# Fitting a minibinder to a Pedobacter Zn-ribbon protein

A methionine, flexible and tipped with sulfur and a methyl group, sits on a helix of the target, a DUF2116 family Zn-ribbon domain-containing protein from Pedobacter. Around it lie aliphatic side chains, lysines and glutamates. The sequence shown may be just one domain of the protein.

Target: MGNCLDCGKKLSGRLDKKFCDDYCRGHYNNELNKNKNTALKEINSILKKNAAILQKLEEKGVTKLTQQMLIVAGFDFNFFTHQLSGQAGEVYNCCYNYGYCFVTENELVLKVIGDRNKF

Starting 64-residue minibinder: MFQEILRIIRKIIEERKFEYFWEAEEILRALRSIAKEAGDIELYKEAKEAYMKAVRIYMKYLLQ

This is the structural model for those sequences.
Amino acid sequence: MGNCLDCGKKLSGRLDKKFCDDYCRGHYNNELNKNKNTALKEINSILKKNAAILQKLEEKGVTKLTQQMLIVAGFDFNFFTHQLSGQAGEVYNCCYNYGYCFVTENELVLKVIGDRNKF
Amino acid sequence: MFQEILRIIRKIIEERKFEYFWEAEEILRALRSIAKEAGDIELYKEAKEAYMKAVRIYMKYLLQ
């Protein structure tokens, strides 16, 4: 037959048996749900950290920023929620309501996008 | 000459004189670029290290 999907012990009985008992079945399913939730929490944690960095800098009235400054702060440029175009066609990368736009290869400016996401 | 400039900038940053940060950042970035173009590996490493330390200290201040 097969082995228990949860504990790995050799199974006996029915051909379609997947678990030793209800405990193993529940534990296995709970671990699957934990793994899915963990991945979502990790992604959201990165996005929240990015947004918090931008928020704090905006609150301080920072007028000049470089890409290196954000990297040092722990900003992850691979994670943003969406992009918006400005009036002149410039592109803002947004982490929730806080965006940034490159004005040169290394220099960027911040923008508060507002609360149009009623979340 | 460049080593003396590095010592002055390091002191400014260690003393948290952030009114001079953007001047320090510009000078360190220029020294790093000059050292890279000249092939001066030791000056490049020192300028890069000073630049990264200055940025880390300043960003910690801004994000407190």

All structures and binding effects here were computed, not measured. Each design made one or two swaps in the template, the best binder so far, and was compared with it.

## The binder's helix 3 and the loop beyond

The first design changed Gln64 to Arg in the binder's terminal loop. The starting binder could not be placed reliably on the target, so the glutamine had no known partners. The swap seemed to leave predicted complex formation unaffected and was dropped. The placement remained uncertain.

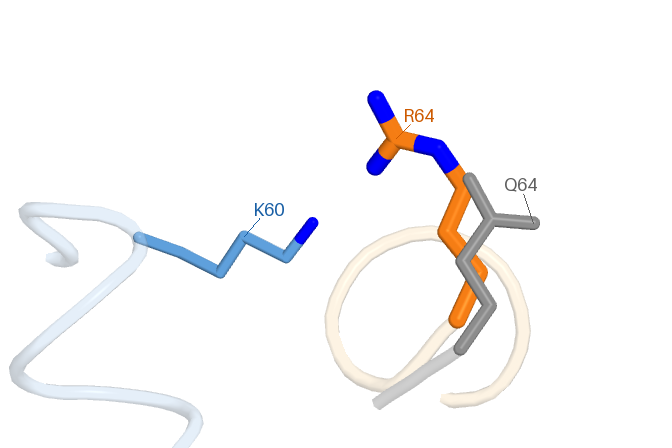
Gln64 to Arg near the target's Lys60, with the old side chain gray, the new one orange and target residues blue. Each close-up shows one of several predicted models, with close polar atoms joined by dashes; the description keeps to bonds found in a majority of the models.

Next came Met59 to Val in helix 3, again with no contacts to go on. The predicted effect was stronger binding, and this became the template. The binder now had a defined position, with Val59 against the target's Met69, Val72 and Ala73. A compact hydrophobic side chain probably fitted this patch better than a long one.

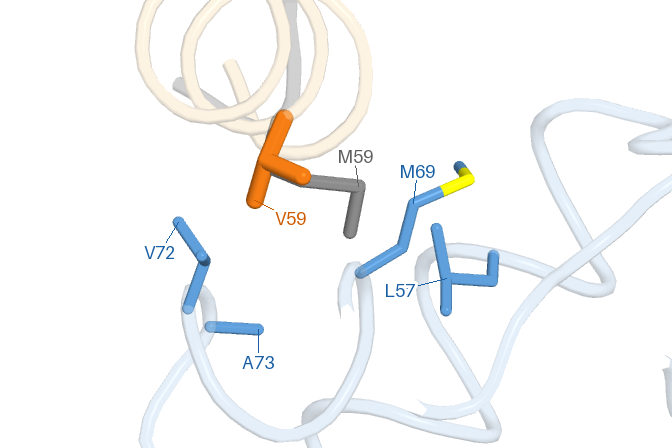
Met59 to Val with the target's Leu57, Met69, Val72 and Ala73.

## The glutamates of helix 2

Glu26, which had no consistent partner on the target, was changed to Leu. For predicted binding, the swap was highly beneficial, and it was kept. Leu26 had no consistent partner either, so contacts did not explain the gain. Removing a charge or steadying the helix may have helped.

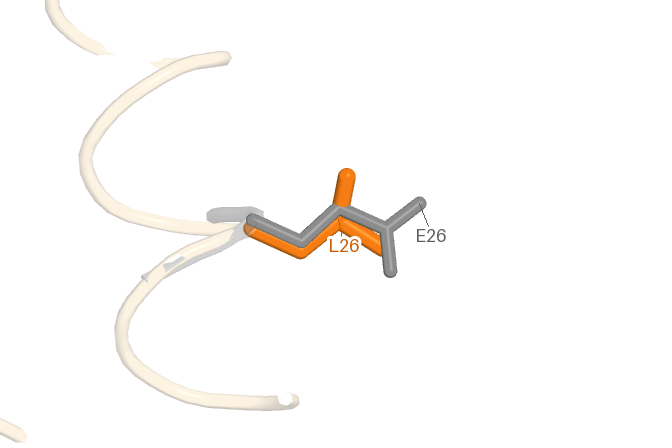
Glu26 to Leu, with no target residue close enough to draw.

Glu25, also without a steady contact, was changed to Gln. The computed effect on binding was neutral, and the template stood. Gln25 met the target's Met69, while the binder's Trp22 and Arg29 gained contacts and its Arg56 lost one. These shifts apparently offered no net advantage.

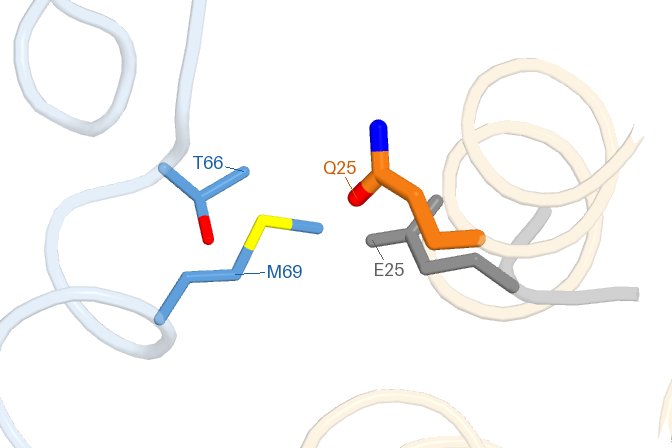
Glu25 to Gln with the target's Thr66 and Met69.

## The leucines of helix 3

Leu62, which rested against the target's Leu57 and Val62, was changed to Ile. This seemed to leave predicted affinity lower. Ile62 kept the target's Val62 but traded Leu57 for Lys60. Isoleucine branches closer to the backbone, which probably put the same hydrophobic bulk in a less useful place.

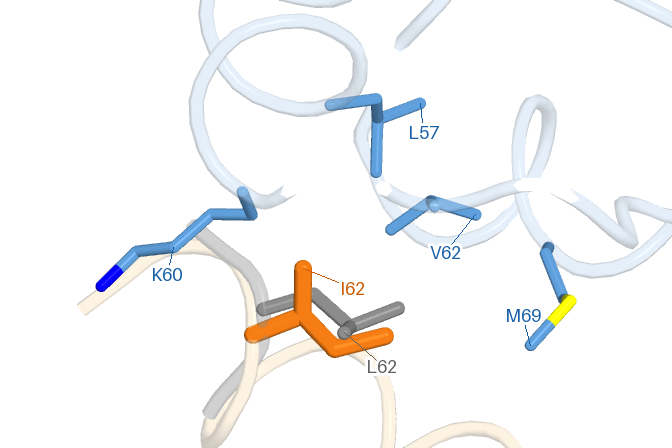
Leu62 to Ile with the target's Leu57, Lys60, Val62 and Met69.

Another design changed Leu62 to Tyr at that same aliphatic patch. The modelled complex seemed far more loosely bound. The binder lost its defined position, suggesting that a large ring with a polar tip could not fill the leucine's place.

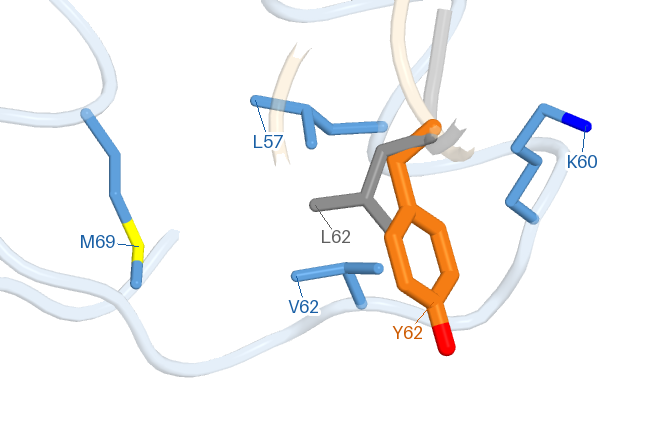
Leu62 to Tyr with the target's Leu57, Lys60, Val62 and Met69.

Leu62 to Val was then paired with Arg56 to Lys, in a helix 3 residue that touched the target's Val72. Relative to the template, the pair was predicted to strongly disfavor complex formation. No reliable placement emerged. Valine may have been too short to reach the target's Leu57, but neither swap was tested alone.

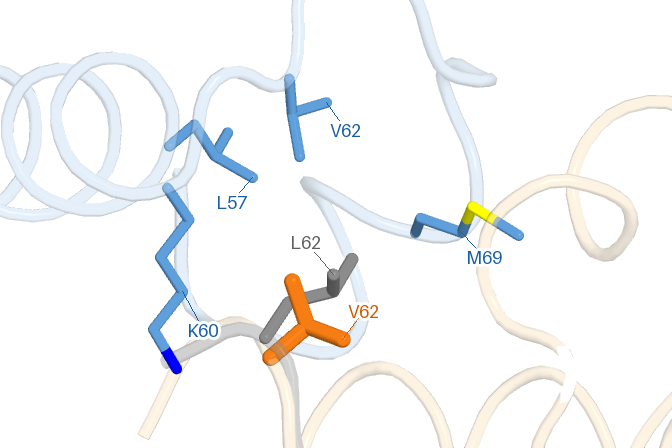
Leu62 to Val with the target's Leu57, Lys60, Val62 and Met69.

Leu63, nestled among the target's Lys56, Leu57 and Ala73, was changed to Tyr. The predicted effect was much weaker binding. Tyr63 touched the target's Ile53 and Lys56 but left Leu57 and Ala73, as though the rigid ring could not settle into the same space.

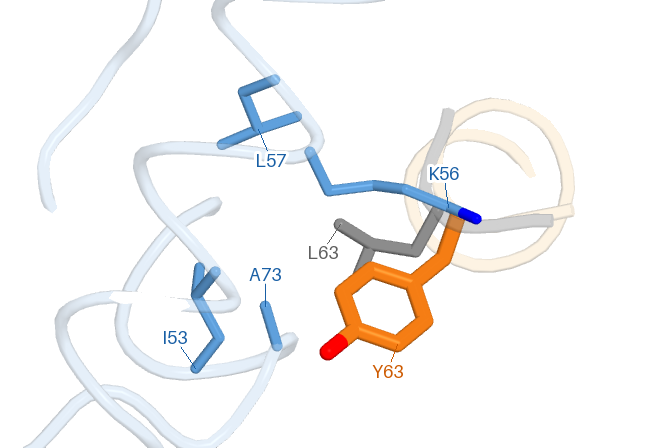
Leu63 to Tyr with the target's Ile53, Lys56, Leu57 and Ala73.

## Helix 2 and the target's polar residues

Arg29, in helix 2 and without a lasting target contact, was changed to Tyr. For predicted binding this was beneficial, and the design became the template. Tyr29 formed a hydrogen bond to the target's Glu105 and lay against Asn106, so a rigid ring with a hydroxyl seemed to suit this loop. The binder's Glu25 also gained a hydrogen bond to the target's Thr66. Its Trp22 shifted from the target's Met69 toward Leu65 and Glu107, and its Arg56 left Val72.

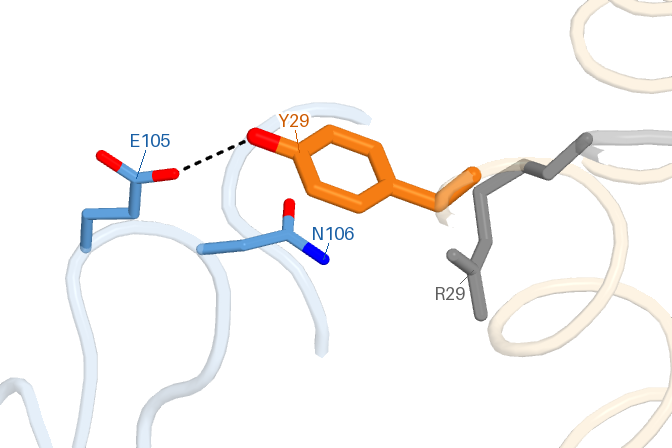
Arg29 to Tyr with the target's Glu105 and Asn106.

Glu25, now bonded to the target's Thr66 and touching Met69, was changed to Pro. The computed effect on binding was detrimental. Pro25 retained only Met69, and the binder's Trp22 slid off the target's strand at Lys64, Leu65 and Thr66. Proline lacks a polar side chain and may also have distorted the helix.

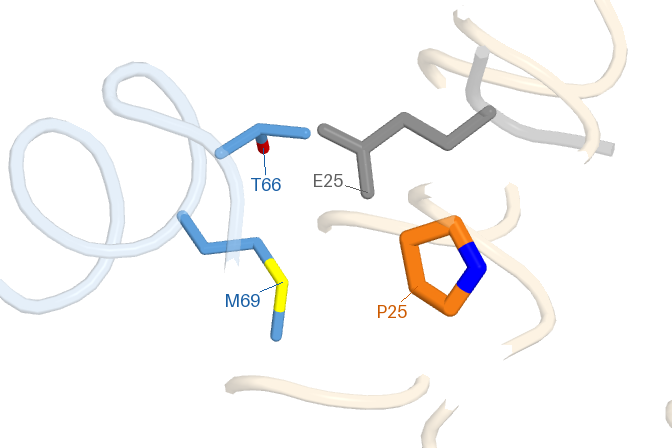
Glu25 to Pro with the target's Thr66 and Met69.

## Across both helices

One design combined Leu26 to Lys with Leu63 to Phe. Leu26 now touched the target's Glu107, while Leu63 held its earlier partners and had a backbone hydrogen bond to the target's Lys56. The pair seemed to leave predicted affinity lower. Lys26 only grazed Glu107 despite their opposite charges. Phe63 added the target's Ile53 but lost the hydrogen bond. Either swap could have been responsible.

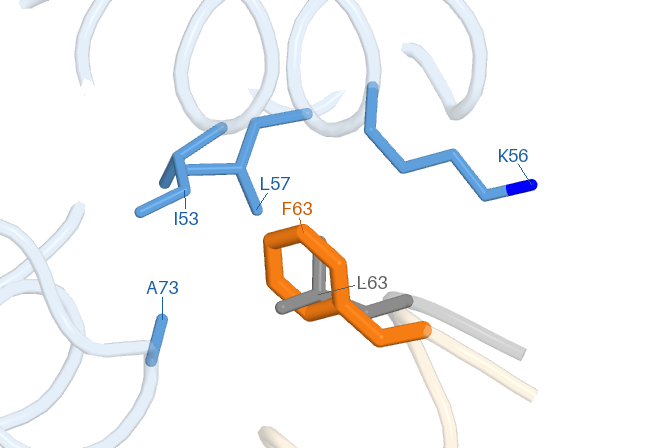
Leu63 to Phe with the target's Ile53, Lys56, Leu57 and Ala73.

Leu63 to Tyr was also tried on this template, where the leucine lay against the target's Lys56, Leu57 and Ala73. The modelled complex seemed far more loosely bound. Tyr63 kept those neighbors and reached the target's Ile53, but its hydrogen bond went to that residue's backbone instead of to Lys56. Extra contacts apparently could not make up for an ill-fitting ring.

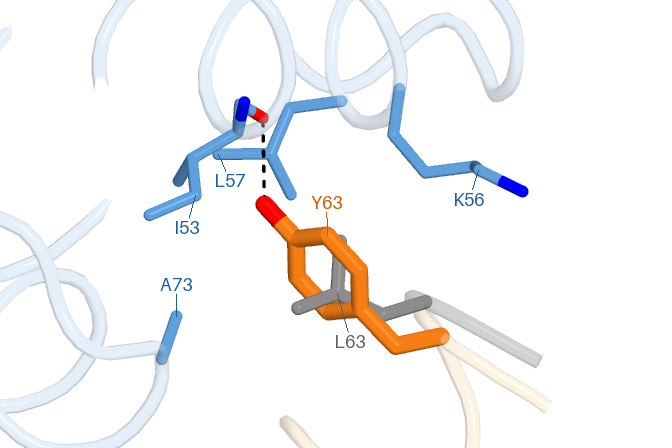
Leu63 to Tyr with the target's Ile53, Lys56, Leu57 and Ala73.

Leu62 to Arg came with Gln64 to Ser. The leucine sat on the target's Leu57 and Val62, whereas the glutamine only brushed Lys56 and Lys60. Together the swaps were predicted to strongly disfavor complex formation. The binder's position became uncertain. A positive charge on a hydrophobic patch flanked by lysines was a plausible cause, though not isolated.

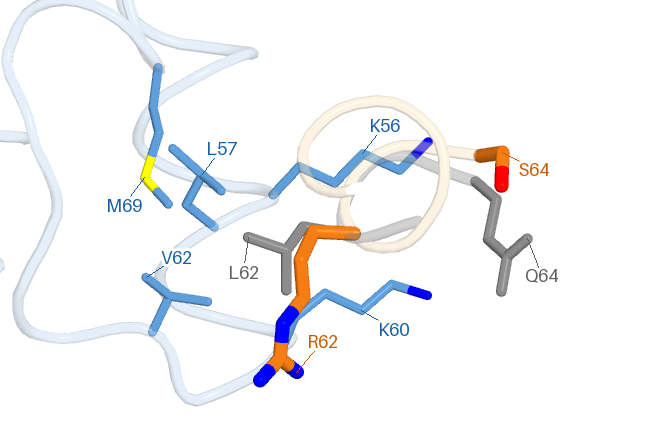
Leu62 to Arg and Gln64 to Ser with the target's Lys56, Leu57, Lys60, Val62 and Met69.

Glu25 to Asp was paired with Val55 to Ile. The glutamate engaged the target's Thr66 and Met69, and the valine, in helix 3, met Gln68, Met69 and Val72. The predicted effect was weaker binding. Ile55 kept the same partners, but Asp25 lost Thr66 and the binder's Leu26 left the target's Glu107. Aspartate may have been too short, although added bulk at position 55 could also have mattered.

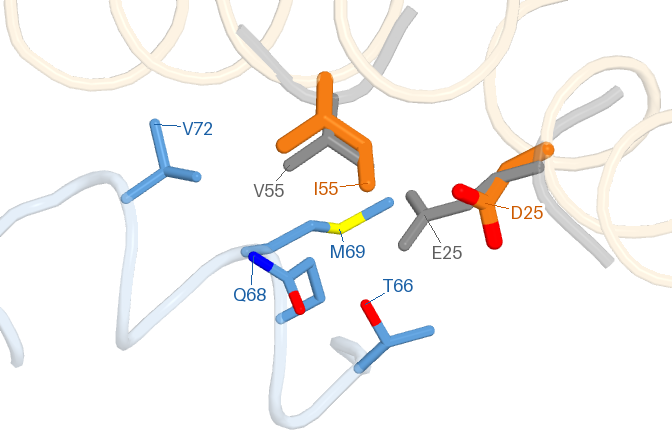
Val55 to Ile and Glu25 to Asp with the target's Thr66, Gln68, Met69 and Val72.

## The aromatics of helix 2

Tyr29, which engaged the target's Glu105 and Asn106, was changed to Gln. For predicted binding, the swap was very harmful. Gln29 merely skimmed the target's Thr66, and the binder's Glu25 and Leu26 lost their hold on Thr66 and Glu107, respectively. The ring's reach and rigidity probably supported this whole side of the interface.

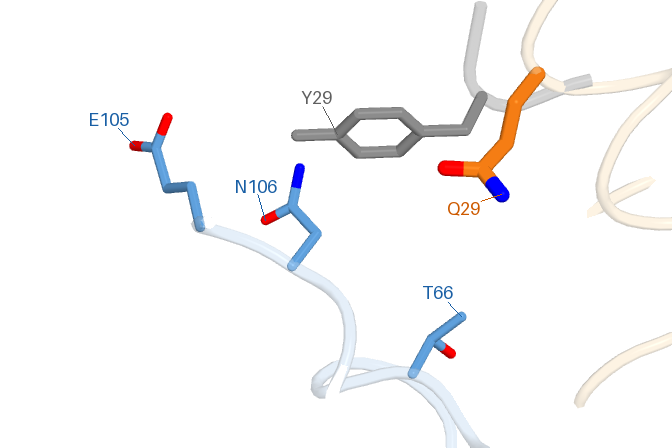
Tyr29 to Gln with the target's Thr66, Glu105 and Asn106.

Trp22 to Tyr was combined with Glu25 to Gln. The tryptophan covered the target's Lys64, Leu65, Thr66 and Glu107, and the glutamate met Thr66 and Met69. The computed effect on binding was favorable, and both swaps entered the template. Tyr22 stayed on the strand and formed a hydrogen bond to Glu107, while Gln25 preserved the glutamate's contacts. The new bond was a plausible reason, but neither swap was tested alone on this template.

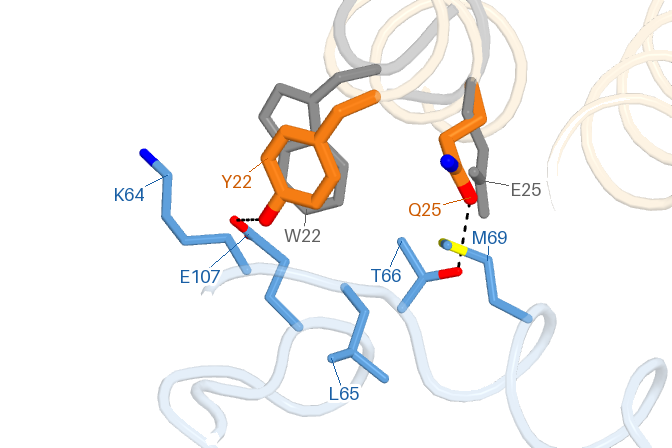
Trp22 to Tyr and Glu25 to Gln with the target's Lys64, Leu65, Thr66, Met69 and Glu107.

## The tip of helix 3

Leu63, still against the target's Lys56, Leu57 and Ala73, was changed to Met. This seemed to leave predicted affinity where it was, so the leucine stayed. Met63 traded the target's Ala73 for Ile53. A flexible chain could presumably adapt where a ring could not.

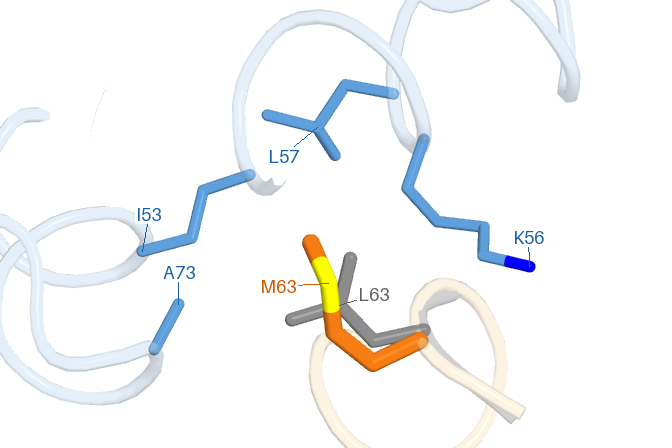
Leu63 to Met with the target's Ile53, Lys56, Leu57 and Ala73.

## The whole interface

The best design carried Trp22 to Tyr, Glu25 to Gln, Glu26 to Leu, Arg29 to Tyr and Met59 to Val. It was predicted to bind far better than the starting binder, with a confidently modelled interface.

Final sequence: MFQEILRIIRKIIEERKFEYFYEAQLILYALRSIAKEAGDIELYKEAKEAYMKAVRIYVKYLLQ

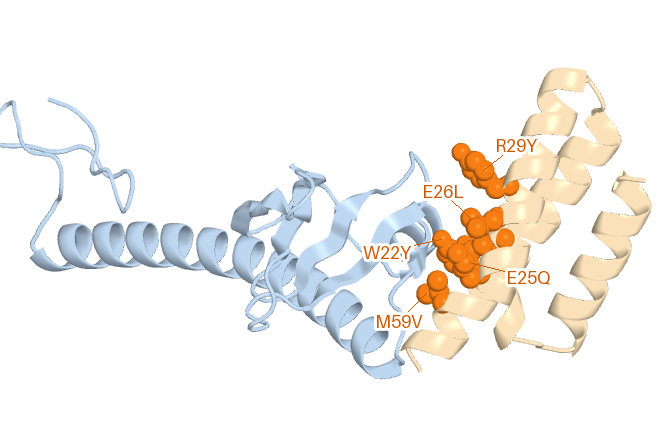
The final complex, with the target pale blue, the binder pale orange and the changed side chains as orange spheres.

On helix 3, the predictions favored closely fitted hydrophobic side chains. The binder's Val55 and Val59 covered the target's Met69 and Val72, flanked by its own Tyr51, Met52 and Tyr58. Position 62 preferred leucine against the target's Leu57 and Val62, and position 63 accepted leucine or methionine beside Lys56 and Leu57.

On helix 2, the predictions favored tyrosines at 22 and 29, hydrogen bonded to the target's Glu107 and Glu105. Position 25 suited glutamine or glutamate, long enough to reach the target's Thr66, and position 26 suited leucine.

The predictions argued against tyrosine at 62 or 63, isoleucine at 62, proline at 25 and glutamine at 29. Valine or arginine at 62, phenylalanine at 63, lysine at 26 and aspartate at 25 were also suspect, though each was tried only alongside another swap.